# A nanobody against a Moraxellaceae protein-tyrosine-phosphatase

The target was a protein-tyrosine-phosphatase from Moraxellaceae.

Target sequence: MSEKISVLFVCLGNICRSPTAEGIFISMVEKAGWQDVFKIDSAGTAAHYVGEPPDRRAQKQAKARGYDLSRLRARFISPADFEKFDYVLVMDRRNMREMEKVRQYCRNPKAKLQLFLDYHPVHKGGEVPDPFGGEEKGFELVLDLVEATCENLLKTLLQEKGLTNCGC

Starting nanobody, numbered sequentially rather than by an antibody scheme: QVKLEESGGGLVQAGGSLRLSCAASGSTSSIGAMGWFRQAPGKEREFVADINWLTGITYYADSVKGRFTIYRDNYKNTVYLQMNSLKPEDTAVYYCNAAGAYSSNMYWGQGTQVTVSS

Here is the predicted structure of the unmutated complex.
């Protein structure tokens, strides 16, 4: 019986940045053959898009790279998420401050609360910009950041658990 | 199941104020956030404001920042929207909503009409 590695991606609305990270990480984990080792989810710090699929522009741009986000639905963060996940990875510092407040209401938090880009090979300490009110190239920037970060995240988490792919 | 009952709408002159109320009943312990959307005739429903039920953190649409304030009253399971400096473009049906904690469930009220005359 092996313990799963549980990862929660968090942004404001859970329709652009965090569902993109969820969908891409699921895809990379499946391609690498580690789908049974990971529990992957996303949530929003605000509730106003709860129940909605990802933004159509985020879905379109992700699909162009071979990622299907269409099954994902926005959900609201809960203090219980800090008990249920090993990692809570936030897109920006506003998300960080908000999640620090939510964590205070979790009785027995286990989750490591970090910036998502702390796992980016070059932009550690950076933020994923919110593309919601912007142009198409904002969604492309999100994809570039998310792909690079998710690739390195998978490698890092597998190494931390002493797991590697046979074809290394 | 959560039921939402809005009140406080009406007719007001530009520059005036209104306070909307939304009382929640039923399975209220499952509420994670409450808020308001609005829909003007011929337009899509748009976000106005919400408040995290536990932490009190608020979010506002840019079009209402500085004019509208959302409050909660945990004792009454009620959220309020104080609308100041009202403009004709604020005319819409205002819908209360509630989001369940940890879920993708969204509950909606029946709506209350706000009309701002010039």
């Amino acid at each position: 019986m092996s313990e799963k590695i549980s990862v929660l991606f968090v942004c404001l609305g859970n329709i652009c940045r965090s569902p993109t990270a969820e969908g891409i990480f699921i895809s990379m984990v499946e391609k690498a053959g580690w789908q049974d080792v990971f529990k992957i989810d996303s949530a929003g710090t605000a509730a106003h898009y709860v129940g909605e699929p990802p933004d159509r522009r985020a879905q379109k741009q992700a699909k162009a790279r071979g990622y299907d986000l269409s099954r994902l639905r926005a959900r609201f963060i809960s203090p219980a998420d800090f008990e249920k996940f090993d990692y809570v990875l936030v897109m920006d510092r506003r998300n960080m401050r908000e999640m620090e407040k939510v964590r205070q209401y979790c009785r027995n938090p286990k989750a490591k609360l970090q910036l998502f880009l702390d796992y980016h090979p070059v932009h550690k300490g950076g933020e994923v910009p919110d593309p919601f009110g912007g142009e198409e190239k904002g969604f492309e920037l999100v994809l570039d950041l998310v792909e690079a970060t998710c690739e390195n995240l998978l490698k890092t988490l597998l190494q931390e658990k002493g797991l590697t792919n046979c074809g290394c | 199941q959560v039921k939402l009952e809005e009140s406080g709408g009406g007719l007001v002159q530009a520059g005036g104020s209104l306070r909307l109320s939304c009382a929640a009943s039923g399975s209220t312990s499952s509420i994670g956030a409450m808020g308001w959307f609005r829909q003007a005739p011929g337009k899509e429903r748009e976000f106005v404001a919400d408040i995290n039920w536990l932490t009190g953190i608020t979010y506002y649409a840019d079009s209402v920042k500085g004019r509208f304030t959302i409050y909660r009253d945990n004792y009454k399971n009620t959220v309020y929207l104080q609308m100041n400096s009202l403009k004709p473009e604020d005319t819409a049906v205002y819908y209360c909503n509630a989001a369940g904690a940890y879920s993708s469930n969204m509950y909606w009220g029946q709506g209350t009409q706000v009309t701002v005359s010039s």

All structures and binding outcomes here were computed predictions, and none was measured experimentally.

## CDR2 and CDR3 across the target face

The first design carried D50Y/T55V/A99L/S104Y. In CDR2, D50 had hydrogen-bonded to target A47 and H48, and T55 lay against target K101, V102 and Y105. In CDR3, A99 touched target V50 and S104 bonded to the target's A74 backbone. The set was predicted to be very harmful. No reliable pose emerged, perhaps because tyrosine could not reproduce the small aspartate's hydrogen bonds.

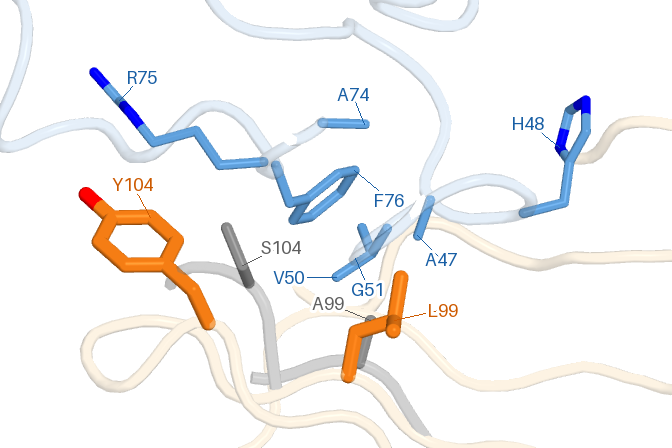
S104Y/A99L overlaid on the starting pose near target V50, A74 and R75, with old side chains gray, new ones orange and target residues blue. Dashes in these pictures mark polar contacts in a single prediction; only those that persist from model to model count as bonds in the text.

L54R/I57T replaced two hydrophobic CDR2 residues: L54 had rested on target P79 and Y105, and I57 on target E98 and K101. The calculation strongly disfavored the pair. The binder could not be placed with confidence, and the polar replacements plausibly covered this surface less well.

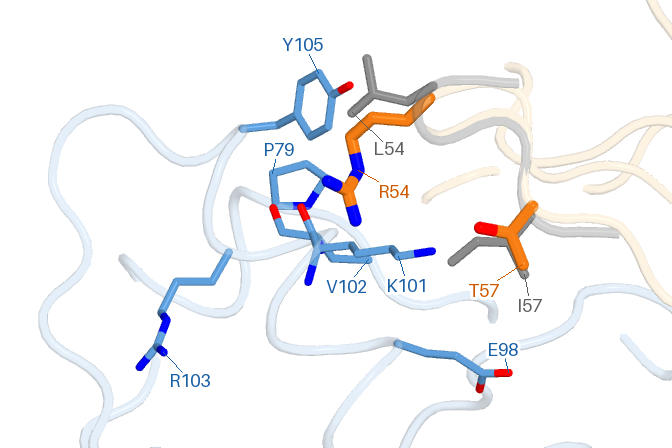
L54R/I57T overlaid on the starting pose near target P79, E98, K101 and Y105.

In N52L/Y59H/G100D/Y102P, the outgoing N52 and, faintly, G100 had touched target F76. Y59 had met target L12, A46, H48 and R94 and bonded to T45 and E98, while Y102 spanned target R75, S78, D81 and K84. The edits were predicted to be harmless but no improvement, and were not kept. P102 lost the tyrosine's contacts, suggesting they were dispensable. L52 still met target F76, and H59 retained target L12, A46 and the E98 bond, apparently a workable aromatic substitute.

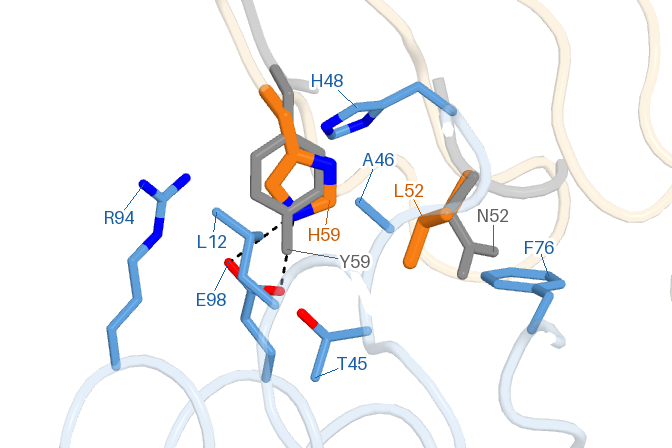
Y59H/N52L beside target L12, A46, F76 and E98.

T55A/I57R/Y59S/S104N altered the three CDR2 residues along the target's E98 helix, together with the serine bonded to target A74. This design was predicted to be very harmful. It gave no dependable pose; shortening two side chains may have left gaps, and arginine may have repelled target K101.

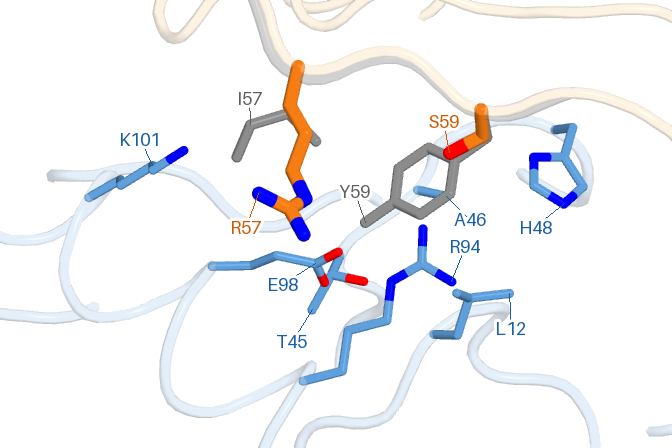
I57R/Y59S overlaid on the starting pose near target H48, R94, E98 and K101.

## CDR3 and the surface around target F76

A99E/Y102W/S103D/S104Q reworked CDR3, where A99 had touched target V50, Y102 the R75–K84 stretch and S104 the A74 backbone, while S103 grazed target V50, R75 and F76. The calculation favored it, and it became the current lead. E99 lay across target A47, V50 and F76, and W102 met target P79 and Y105. D103 made no lasting contact, Q104 only light ones, and N52 gained a bond to the target's T45 backbone. Broader coverage of nonpolar surface was a likely reason, though no edit was tested alone.

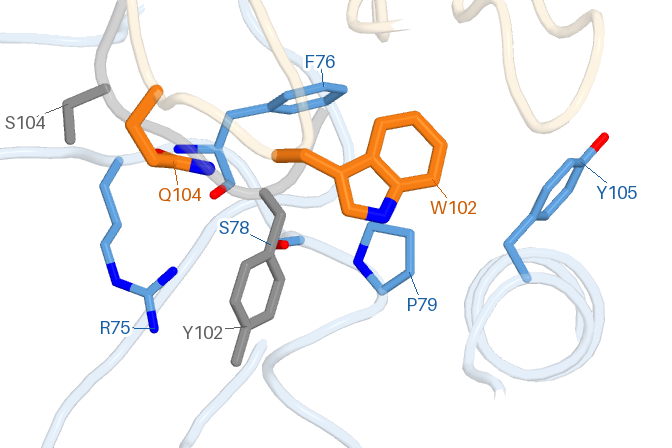
Y102W/S104Q near target R75, F76, P79 and Y105, with the old binder overlaid on the new pose.

D50N/Q104F removed the charge from the aspartate bonded to target H48 and replaced a glutamine that skimmed target R75, F76 and S78. Against the current lead, it was predicted to be very harmful. No credible pose remained. Asparagine is close to aspartate in size, so charge may have mattered, but the phenylalanine could equally have been responsible.

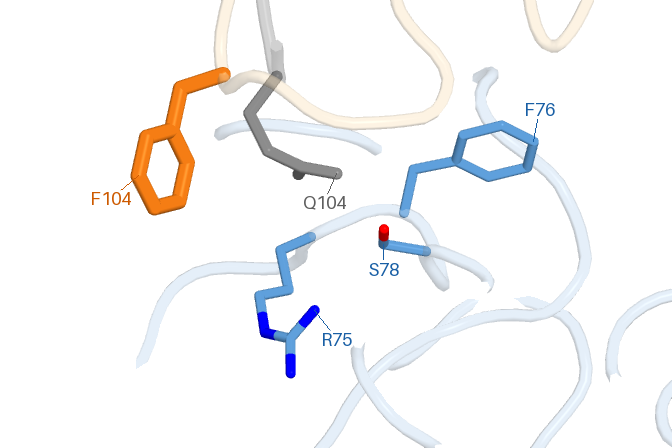
Q104F overlaid on the current lead's pose near target R75, F76 and S78.

D50Q/E99F/A101Y/W102L changed the partners of target H48, V50 and P79, plus A101, which sat on target F76 and bonded through its backbone to target S78. The calculation disfavored the combination. F99 kept the glutamate's contacts and Y101 bonded to the target's I77 backbone, but Q50 shifted to target A47 and L102 disengaged. Losing the H48 bond and the tryptophan's broad face probably outweighed the gains.

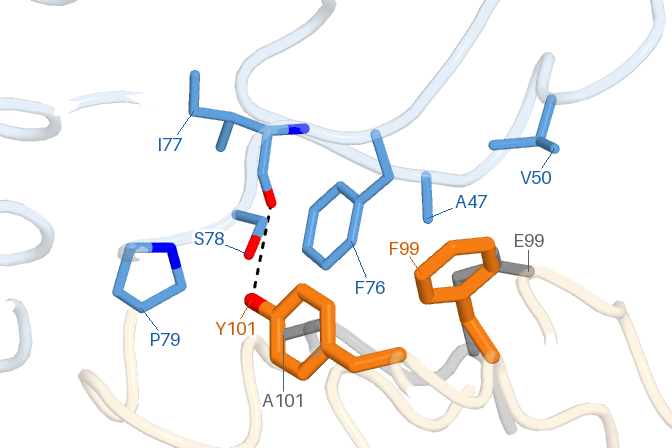
A101Y/E99F beside target A47, V50, F76 and I77.

E99R/A101M/W102L/Q104P replaced four CDR3 residues that together ran from target V50 past F76 and S78 to Y105. These edits were predicted to be harmful. R99 bonded to the backbone of target A47, H48 and V50, yet M101 and L102 made only glancing contact and P104 nothing persistent. New hydrogen bonds apparently did not compensate for looser packing.

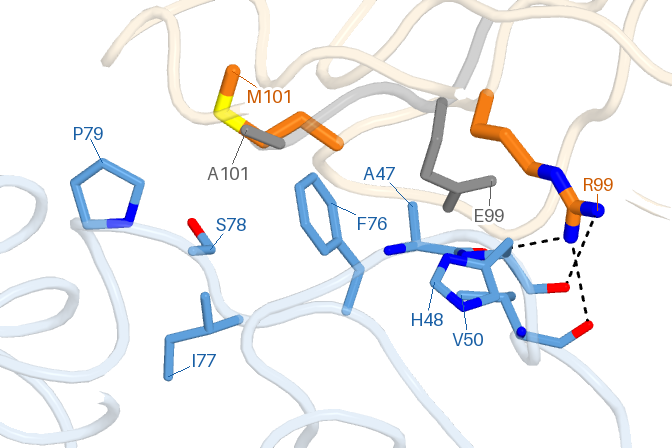
E99R/A101M beside target A47, H48, V50 and F76.

N52M/T55D/E99M/Q104D altered N52, bonded to target T45; T55, against target E98 and K101; and E99 and Q104, both near target F76. The calculation strongly disfavored the result. The binder adopted a different pose, with a salt bridge from D104 to target K101 and D55 displaced toward target V50. Repulsion between D55 and target E98 may have undermined the earlier arrangement.

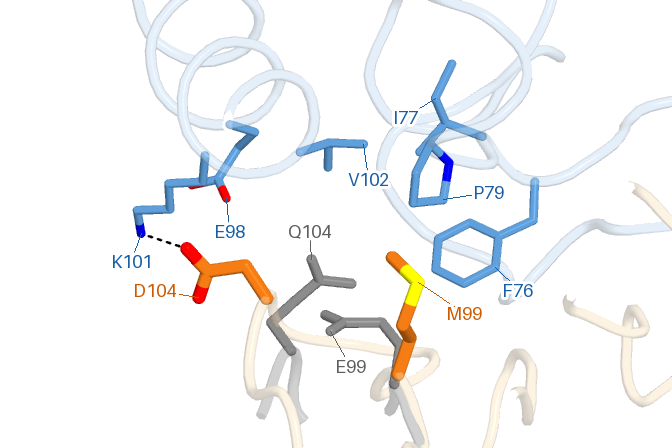
E99M/Q104D near target F76, E98 and K101, with the old binder overlaid on the new pose.

## CDR1 and CDR2 between target H48 and the E98 helix

G32T/N52Q/L54T/Y59R changed a CDR1 glycine that brushed target F76, the asparagine bonded to target T45, the leucine on target P79, V102 and Y105, and the tyrosine bonded to target E98. It was predicted to be very harmful. With no trustworthy pose, the cause was uncertain, though losing both leucine and tyrosine packing seemed costly.

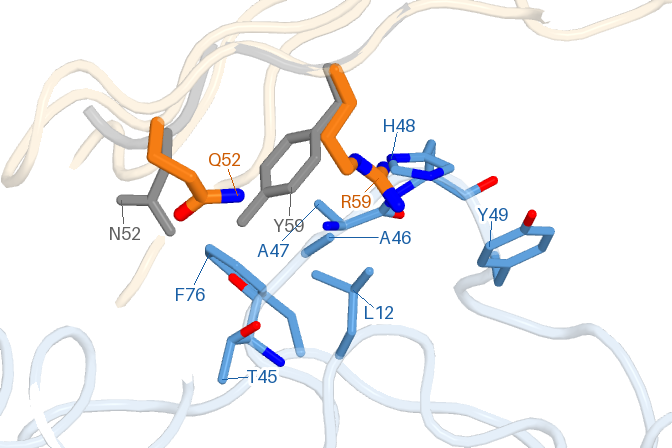
Y59R/N52Q overlaid on the current lead's pose near target T45, A46, H48 and F76.

G32R/A33L/Y59Q/W102F enlarged two CDR1 residues facing target F76 and replaced the aromatics on target H48 and P79. This too was strongly disfavored by the calculation. No convincing complex formed, possibly because the larger residues crowded target F76.

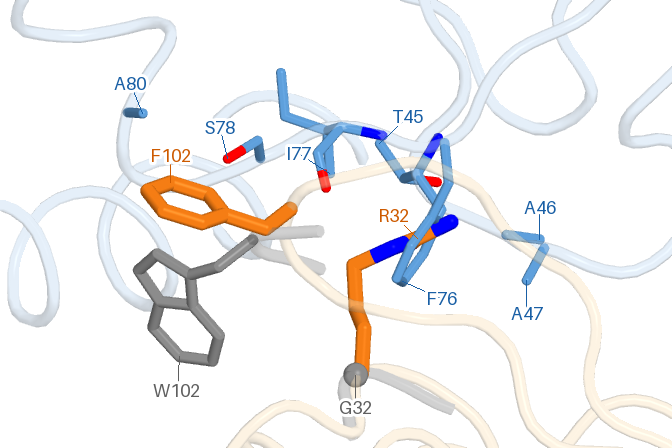
W102F/G32R overlaid on the current lead's pose near target A47, F76 and S78.

G32T/I57F added bulk to the glycine near target F76 and the isoleucine on target E98. The pair was predicted to be very harmful. T32 pressed on target F76 and F57 reached target E98 and K101, but the N52 bond to target T45 and the A101 bond to target S78 disappeared. The extra volume may have nudged the loops out of register.

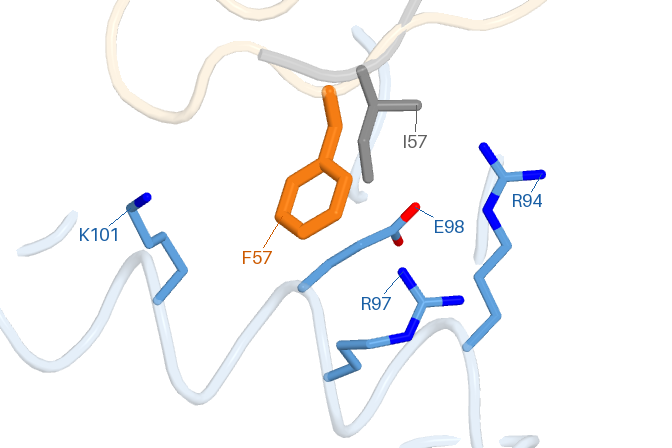
I57F beside target R94, R97, E98 and K101.

Y59T/W102M removed two aromatic rings, one over target L12, A46 and H48, the other over target P79 and Y105. The calculation weighed heavily against it. The pose became uncertain, consistent with smaller side chains leaving both patches poorly covered.

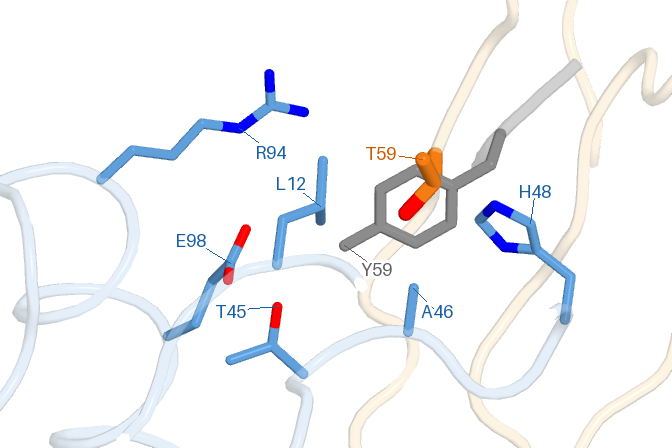
Y59T near target L12, A46, H48 and E98.

A33V/N52Q slightly enlarged the alanine on target F76 and the asparagine bonded to target T45. Modest as they were, the edits were predicted to be very harmful. No firm pose was found, which suggested little spare room at one or both sites.

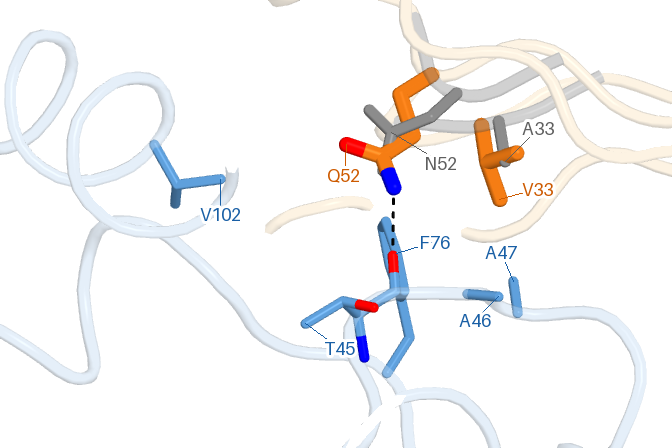
N52Q/A33V near target T45, A47 and F76.

W53Y/T55I changed W53, which had no persistent target contact, and T55, which lay on target E98 and K101. The pair was predicted to be helpful and was carried forward as the current lead. Y53 grazed target Y105, and I55 met target T45 and E98. N52 and L54 settled onto target F76 and Q104 bonded to target R75, although I57 left target E98. Isoleucine's larger nonpolar surface may have seated CDR2 better, but its contribution could not be separated from that of Y53.

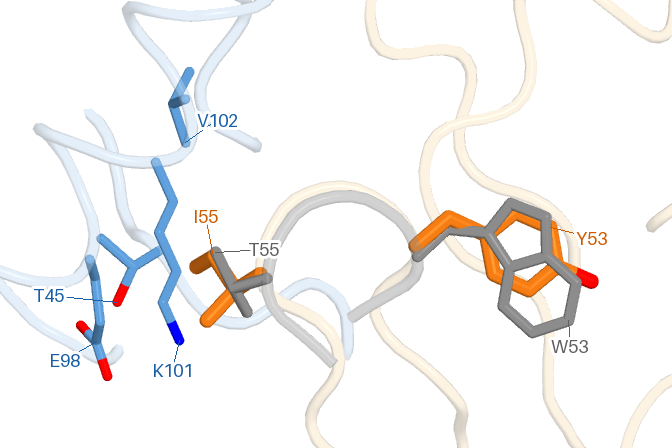
T55I/W53Y beside target T45, E98, K101 and V102.

## The flanks at target H48 and V50

Y59L/A101I replaced the tyrosine on target H48 and the alanine against target F76 and S78. It was strongly disfavored by the calculation. I101 kept the backbone bond to target S78 but traded F76 for P79, and L59 only skimmed target A46 and H48. The bonds from D50 to target H48 and from Q104 to target R75 were lost, suggesting disruption on both sides of the site.

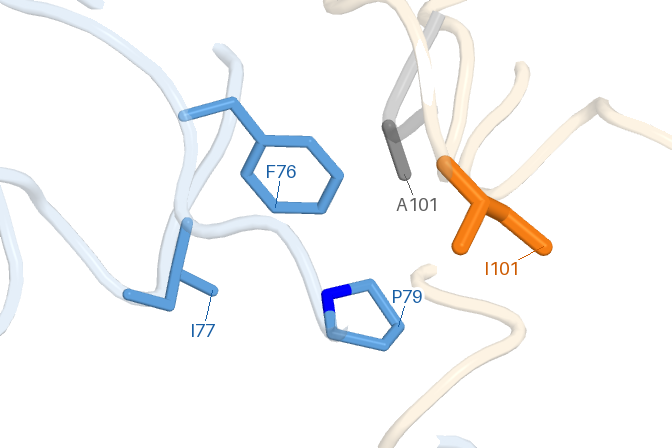
A101I beside target F76, I77 and P79.

G56D/M106S changed a CDR2 glycine without steady target contact and a CDR3 methionine resting on target V50. The calculation favored the pair, and both edits were kept. D56 stayed clear of the target, S106 only brushed target V50, and I55 moved from target T45 toward K101. These contacts did not explain the gain.

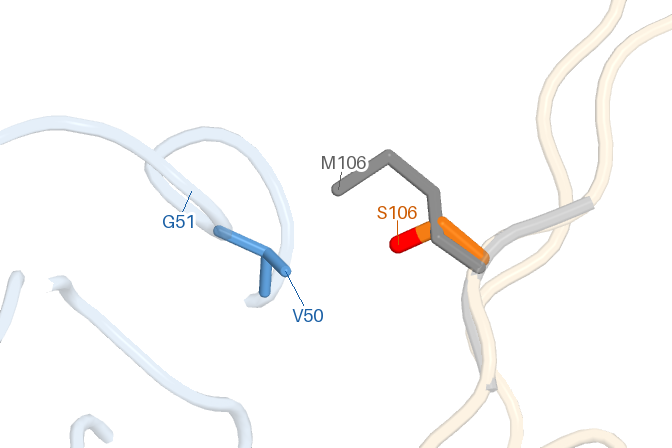
M106S beside target V50 and G51.

## The interface as a whole

The best design carried W53Y/T55I/G56D/A99E/Y102W/S103D/S104Q/M106S. It had a confidently modelled interface and was very strongly favored over the start by the calculation.

Final sequence: QVKLEESGGGLVQAGGSLRLSCAASGSTSSIGAMGWFRQAPGKEREFVADINYLIDITYYADSVKGRFTIYRDNYKNTVYLQMNSLKPEDTAVYYCNAEGAWDQNSYWGQGTQVTVSS

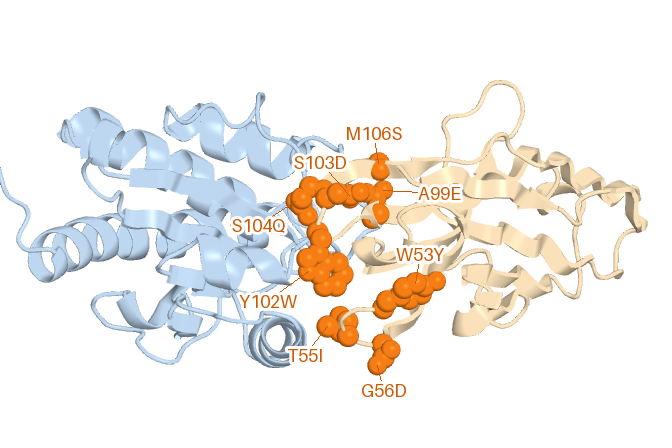
The final complex, with the target pale blue, the binder pale orange and side chains that differ from the start as orange spheres.

Because edits always came in groups, preferences at single positions remained inferences. At target H48, the predictions favored aspartate at binder position 50, surrounded by framework F37 and F47 and an aromatic at 59. Around target F76, they favored small residues at 32, 33 and 101, with N52 bonding to target T45. The target's P79 and Y105 suited the hydrophobic L54 and W102, and its E98 and K101 suited I55. Binder E99 covered target A47, V50 and F76, while Q104 supplied hydrogen bonds to target R75 and F76.

The predictions argued against replacing binder D50, I57 or L54, putting a nonaromatic residue at 59, shrinking W102, or adding bulk at 32, 33 and 101. They did not reward new contacts that came at the expense of established hydrogen bonds and packing.